Fitting a Helical Minibinder to a Hydrophobin Surface

A surface rich in leucine, isoleucine and valine poses a problem of recognition: its side chains offer much to bury but cannot form the hydrogen bonds that help orient a partner. Class II hydrophobin 2 from Trichoderma asperellum presented such a site, built from strands and loops. An 80-residue minibinder was varied against it, and each design was made from, and compared with, the best so far, called the incumbent. All structures and changes in binding described here were predicted by computation, not observed in experiments.

Target sequence: APITETESHSIASRGSFSCPGGLINSSPMCCSVNVLGLLALDCRNVGPDGCVGSSKPNCCTLGTAGQGLICNEM

Starting binder sequence: SKMKLIKKVFREHKDVLKKLSKKEIEEVIFIMEFIADNYSKEQLKIVKLLLKQKAEQDPKKREVIEMIIAFVEMLLAEMN

Co-folded model of the target and the binder:
């Protein structure tokens, strides 16, 4: 049977997004700036309400010291 | 210095630069300087791989991304 549109569906669908497993592009982040689609800035962890304000969902590879991240924008 | 390397890459990719607006060129310079200032040698190796993946995913930006990859390769060569 098709999945109903009820909000009780076990998969949360409040605008969440997923990233591939592993180490590459696997960390969900909300980023406010993207330079040429290549460098994401002002990134923070995805909160309970998803990405708020001007931030957009990204799947990033975490750097150890970078304030900018190489991400795939979702 | 990083600006010397940026100028060298630009000389080697003039045909790509001709296709870019002034704003886009300024953004490329920003990215190159950011990469040079913020990543270790080992992180640059990872950045190179990520940029190669992005070039495969985005044919419209492939030439610009390859120019940035060339810059990263020059940075890595100077760190040896």
């Amino acid at each position: 049977a098709p999945i109903t549109e009820t909000e009780s569906h076990s998969i949360a669908s409040r605008g969440s997004f997923s990233c591939p497993g592993g180490l590459i592009n696997s960390s969900p982040m909300c980023c406010s700036v993207n330079v040429l689609g290549l460098l994401a800035l002002d990134c923070r962890n995805v909160g309970p309400d998803g990405c708020v304000g001007s931030s957009k969902p990204n799947c990033c590879t975490l750097g150890t010291a970078g304030q900018g991240l190489i991400c795939n924008e979702m | 210095s990083k600006m010397k390397l940026i100028k060298k890459v630009f000389r080697e990719h003039k045909d790509v630069l001709k296709k870019l607006s002034k704003k886009e060129i300024e953004e490329v310079i920003f990215i190159m300087e950011f990469i040079a200032d913020n990543y270790s040698k080992e992180q640059l190796k990872i950045v190179k791989l990520l940029l190669k993946q992005k070039a495969e995913q985005d044919p419209k930006k492939r030439e610009v991304i390859e120019m940035i990859i060339a810059f990263v390769e020059m940075l890595l060569a100077e760190m040896n």

At the start, the binder's third helix lay against target Val35, Leu36, Leu38, Leu39 and Leu41, and its fourth against target Ile24, Thr61 and Ile70. Throughout, mutated residues belong to the binder and the residues they touch to the target.

The first design combined p.Phe34Leu and p.Leu50Phe. Phe34 had rested on target Leu39, Leu41 and Gly68, and Leu50 on Ile24, Thr61 and Ile70. It ranked lower than the start. The binder could not be placed reliably, so contacts offered no explanation and neither mutation could be singled out.

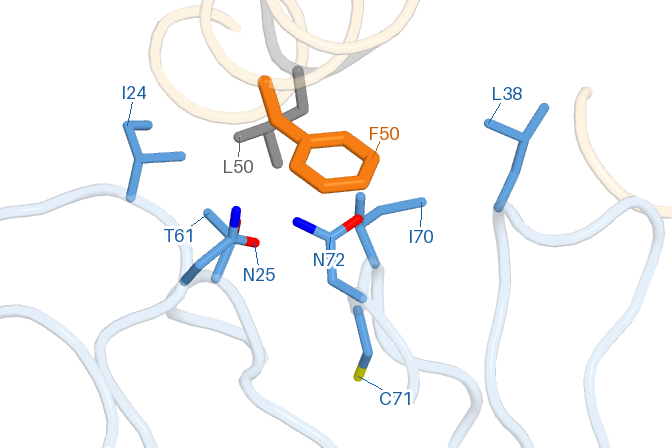
The p.Leu50Phe site near target Ile24, Thr61 and Ile70, with the old side chain gray, the new one orange and target residues blue. Dashes in these pictures mark polar contacts in a single prediction; the text goes by what most predictions agree on, which may be fewer bonds.

Next came p.Ile6Met, p.Glu27Asp, p.Tyr39Phe and p.Ala77Glu. Glu27 had touched target Val35 and Leu36, Tyr39 had hydrogen-bonded to the Gly68 backbone, and the others lacked steady contacts. The ranking hardly moved, and the start remained the incumbent. Asp27 kept the same partners, while Phe39, lacking the hydroxyl, exchanged its bond for contact with Leu62. New packing along the fourth helix may have offset that loss.

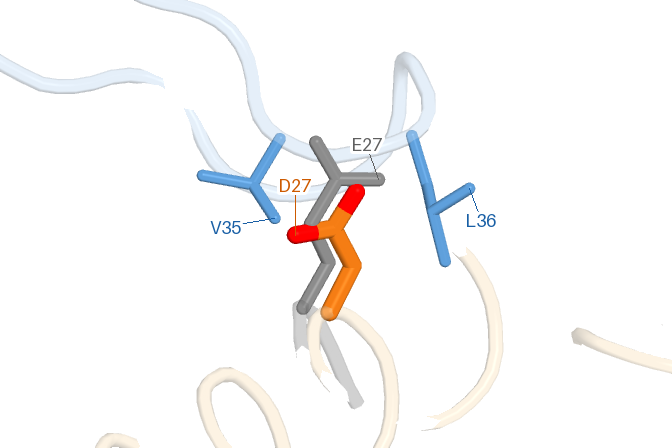
The p.Glu27Asp site beside target Val35 and Leu36.

The single mutation p.Leu50Ala shortened the side chain facing target Ile24, Thr61 and Ile70. This design ranked higher and became the incumbent. Ala50 still reached Thr61 and Ile70, while binder Tyr39 and Gln43 gained contact with target Leu62, and binder Leu49 with target Ile24. The branched bulk of leucine had probably kept the fourth helix from settling against the surface.

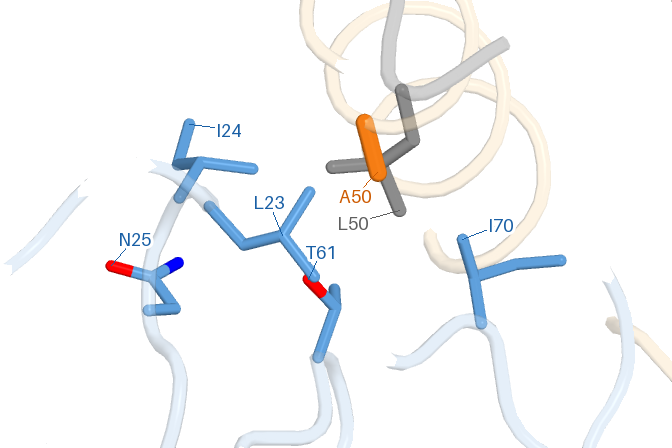
The p.Leu50Ala site with target Ile24, Thr61 and Ile70.

Another design joined p.Phe30Trp, p.Gln43Val, p.Ile46Arg and p.Val47Tyr. Phe30 had covered target Val35, Leu39 and Leu41, Gln43 and Ile46 had met Leu62, and Val47 had met Ile70. The combination ranked lower. Trp30 retained its partners, but Val43 and Arg46 shifted to Thr64, and Tyr47 touched Leu69 and bonded to the Leu38 backbone. Leaving Leu62 may have cost more than the new contacts returned.

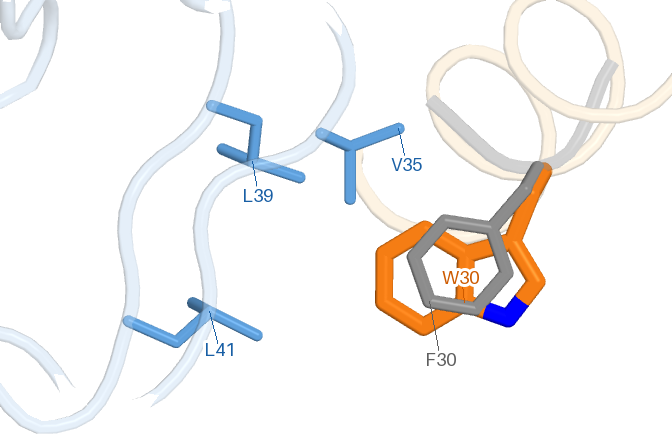
The p.Phe30Trp site near target Val35, Leu39 and Leu41, with the old binder laid onto the new pose.

The mutations p.Glu24Phe, p.Phe30Ile, p.Phe34Asp and p.Ala50Tyr were then made together. Glu24 had touched target Leu36, both phenylalanines had lain over Leu39 and Leu41, and Ala50 had faced Thr61 and Ile70. The result ranked far lower, and no dependable complex emerged. A carboxylate among leucines and a large ring at position 50 were both plausible causes.

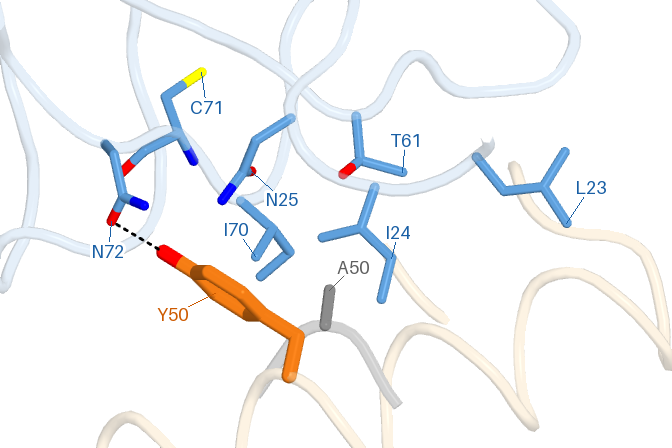
The p.Ala50Tyr site among target Ile24, Thr61 and Ile70.

A further design carried p.Val28Ile, p.Ile31Val, p.Gln43Leu and p.Gln57Tyr. Val28 had grazed target Leu36, Ile31 had spanned Val35, Leu36, Leu38 and Leu39, Gln43 had touched Leu62, and Gln57 had bonded to Asn72 and the Gly22 backbone. It ranked below the incumbent. Ile28 engaged Leu36, but Val31 lost Leu36 and Leu38, Leu43 moved to Gly63 and Ala65, and Tyr57 merely leaned on Gly22. Thinner packing over the target's leucines possibly contributed.

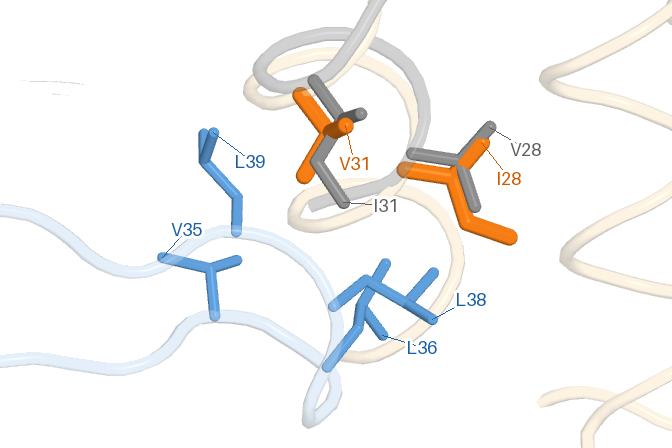
The p.Ile31Val and p.Val28Ile sites with target Val35, Leu36, Leu38 and Leu39.

Pairing p.Glu27Asp with p.Phe34His altered the glutamate on target Val35 and Leu36 and the ring on Leu39, Leu41 and Gly68. The design ranked about level and was not kept. Asp27 held its contacts, while His34 exchanged Leu41 for Gln67 and bonded to the Gly68 backbone. A polar ring apparently could compensate for lost hydrophobic contact beside this loop.

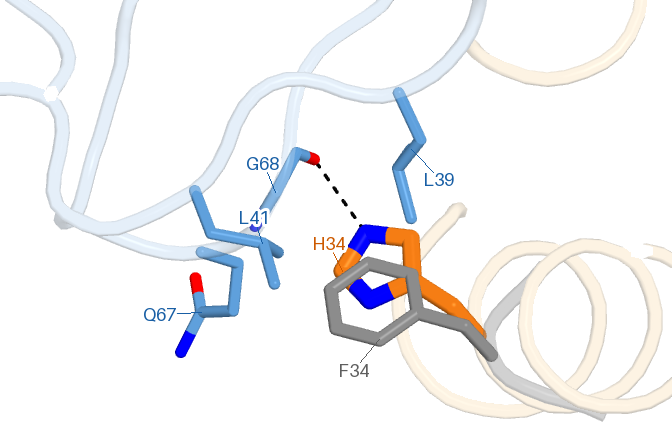
The p.Phe34His site with target Leu39, Leu41, Gln67 and Gly68.

The mutation p.Lys54Leu replaced a lysine that lay along target Leu38 and Ile70 and bonded to Asn72 and the backbones of Gly37 and Cys71. A lower ranking followed. Leu54 touched Leu23 and Asn72 without hydrogen bonds. Lysine likely suited this spot because its methylene chain could pack while its amino group reached backbone carbonyls.

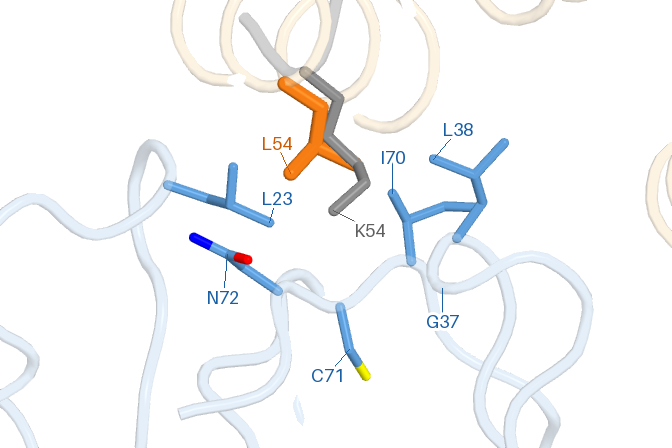
The p.Lys54Leu site near target Gly37, Leu38, Cys71 and Asn72.

Made alone, p.Glu27Asp shortened the acidic residue on target Val35 and Leu36. The rank was essentially unchanged, and the incumbent stayed. Aspartate preserved both contacts, suggesting that the extra methylene added little.

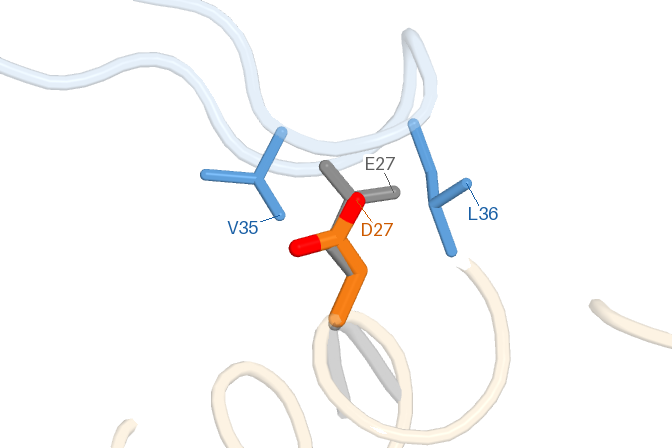
Target Val35 and Leu36 beside binder mutation p.Glu27Asp.

In the following design, p.Glu27Asp accompanied p.Val9Ala, p.Lys14Arg and p.Val64Ile. Only Glu27 had made steady contacts, again with target Val35 and Leu36. This design ranked alongside the incumbent without replacing it. Asp27 behaved as before and Ile64 only brushed Leu36 and Leu38, presumably too lightly to matter.

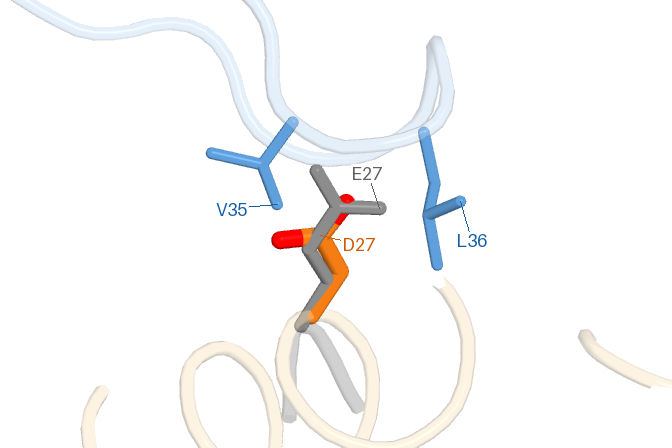
Binder mutation p.Glu27Asp with target Val35 and Leu36.

The pair p.Tyr39Phe and p.Ala50Leu changed the tyrosine that touched target Leu62 and bonded to Gly68, and the alanine on Thr61 and Ile70. It ranked far lower, with no trustworthy placement of the binder. Renewed crowding and a missing hydroxyl may have combined, but the size of the fall was unexplained, since an earlier design containing both Phe39 and Leu50 had matched the start.

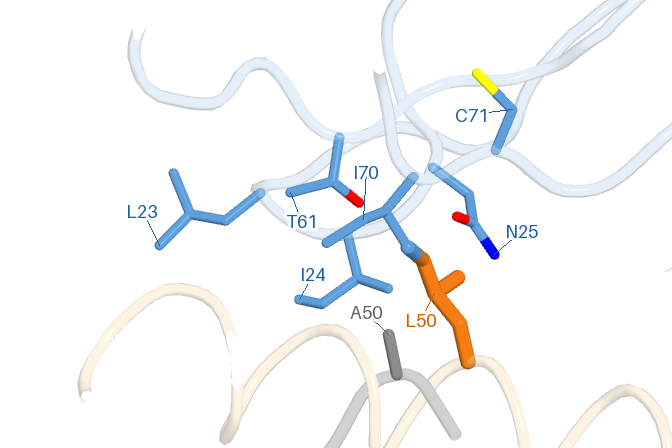
The p.Ala50Leu site near target Ile24, Thr61 and Ile70.

With p.Gln57His, a ring replaced the amide bonded to target Asn72 and the Gly22 backbone. The ranking stayed about the same, and the mutation was dropped. His57 only skimmed Gly22, so those bonds seemed dispensable, perhaps because binder Gln53 gained contact with the same glycine.

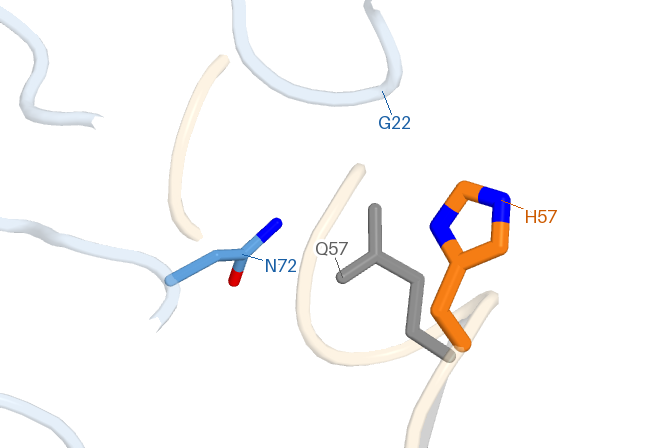
The p.Gln57His site with target Gly22 and Asn72.

The next design coupled p.Glu27Asp, at the contact with target Val35 and Leu36, to p.Val47Ala, at a contact with Ile70. It ranked higher, and both mutations were carried forward. Asp27 kept its partners, Ala47 scarcely reached Leu62 and Ile70, and binder Ala50 lost its packing against Ile70. Because p.Glu27Asp alone had been neutral, p.Val47Ala was the likely cause. No added contact explained the gain, although a smaller side chain may have eased the fit of the helix.

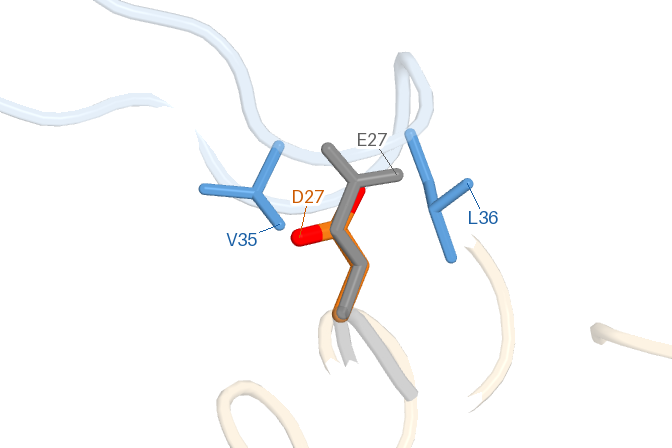
The p.Glu27Asp site next to target Val35 and Leu36.

The mutations p.Val28Leu, p.Phe34His, p.Ala50Lys and p.Leu51Phe followed. Val28 had grazed target Leu36, Phe34 had covered Leu39 and Gly68, Ala50 had lightly touched Leu23, Ile24, Thr61 and Ile70, and Leu51 had met Ile70. The design ranked roughly even and was set aside. Leu28 and Phe51 kept the old partners, and His34 again bonded to Gly68. Lys50 packed against the alanine's former neighbours and bonded to Thr61 and the backbones of Leu23 and Ile24. A flexible chain with a polar tip thus seemed tolerable there, at least in this background.

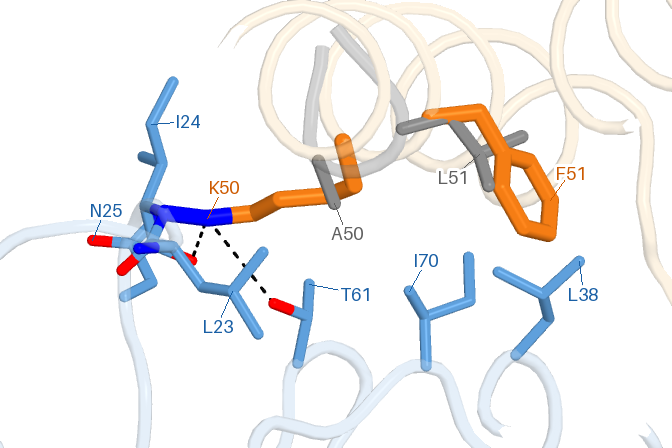
The p.Ala50Lys and p.Leu51Phe sites with target Leu23, Ile24, Thr61 and Ile70.

In the fifth helix, p.Ile65Met changed a residue resting on target Leu38. No clear change in rank resulted, and the incumbent stood. Met65 also met Leu38, suggesting that either hydrophobic shape could serve.

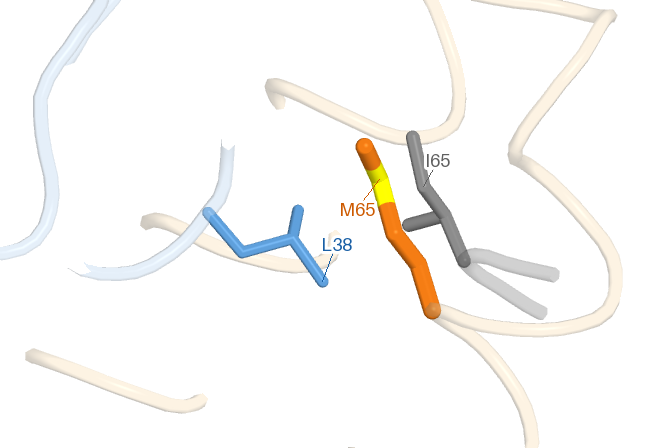
The p.Ile65Met site beside target Leu38.

Another design brought together p.Leu5His, p.Leu17Glu, p.Leu49Ile and p.Glu78Asp. Leu49 had just reached target Ile24, and the rest had no consistent contacts. Ranking higher, it became the incumbent. Ile49 now packed against Ile24, which may have helped, but no design separated this mutation from the three away from the interface.

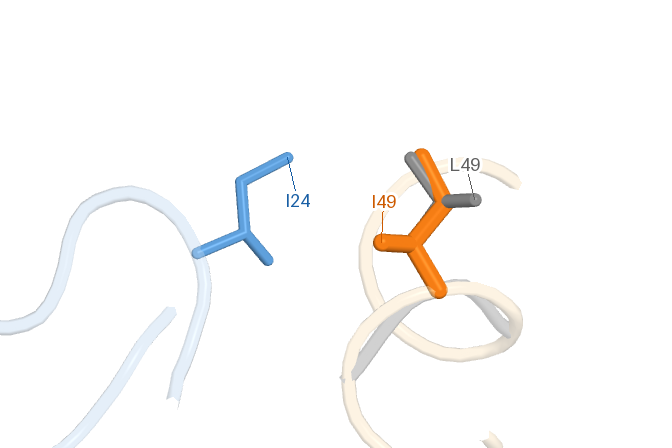
The p.Leu49Ile site beside target Ile24.

The mutation p.Ile68Leu altered a residue in glancing contact with target Leu38. It ranked on a par with the incumbent and was not retained. Leu68 remained just as peripheral, which probably made its branching unimportant.

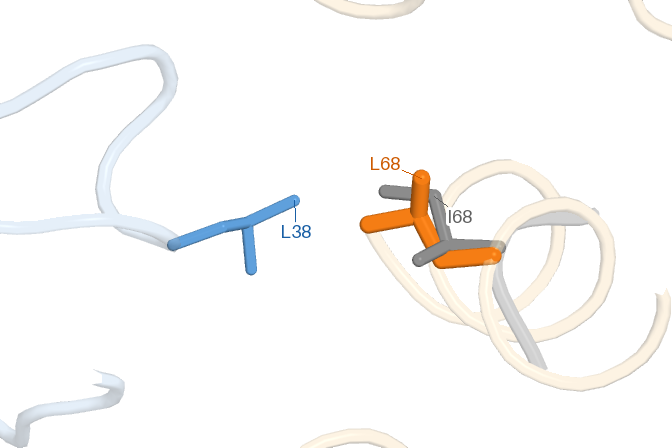
The p.Ile68Leu site beside target Leu38.

The best design overall carried p.Leu5His, p.Leu17Glu, p.Glu27Asp, p.Val47Ala, p.Leu49Ile, p.Leu50Ala and p.Glu78Asp. It ranked far higher than the start, and its interface was predicted with moderate confidence.

Final binder sequence: SKMKHIKKVFREHKDVEKKLSKKEIEDVIFIMEFIADNYSKEQLKIAKIALKQKAEQDPKKREVIEMIIAFVEMLLADMN

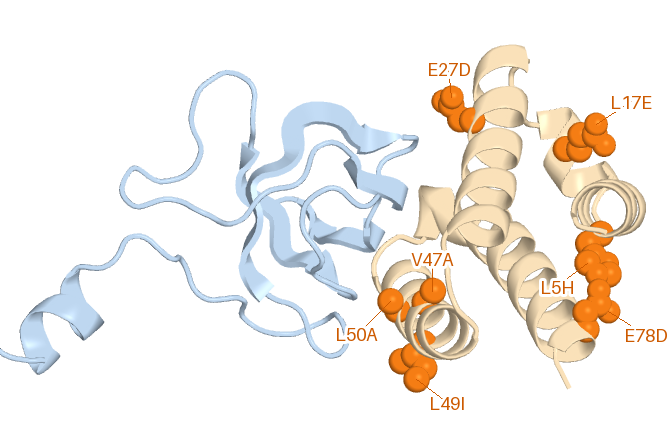
The final complex, with the target pale blue, the binder pale orange and side chains that differ from the start as orange spheres.

The predictions favored a binder that covered the target's aliphatic patch from Val35 to Leu41 with large hydrophobic side chains, here binder Phe30, Ile31 and Phe34. Histidine was tolerated at position 34, either acid at 27, and isoleucine or methionine at 65. On the fourth helix they favored alanine at 47 and 50, with Ile49 a possible help against target Ile24. Binder Lys54 was the best-supported polar anchor, whereas Gln57 was replaceable, and the best design kept binder Tyr39, Gln43 and Ile46 against target Leu62. The predictions argued most directly against leucine at 50 or 54. On the weaker evidence of combined mutations, they also discouraged aromatic rings at 47 or 50, a shorter side chain at 31, and leucine or aspartate at 34.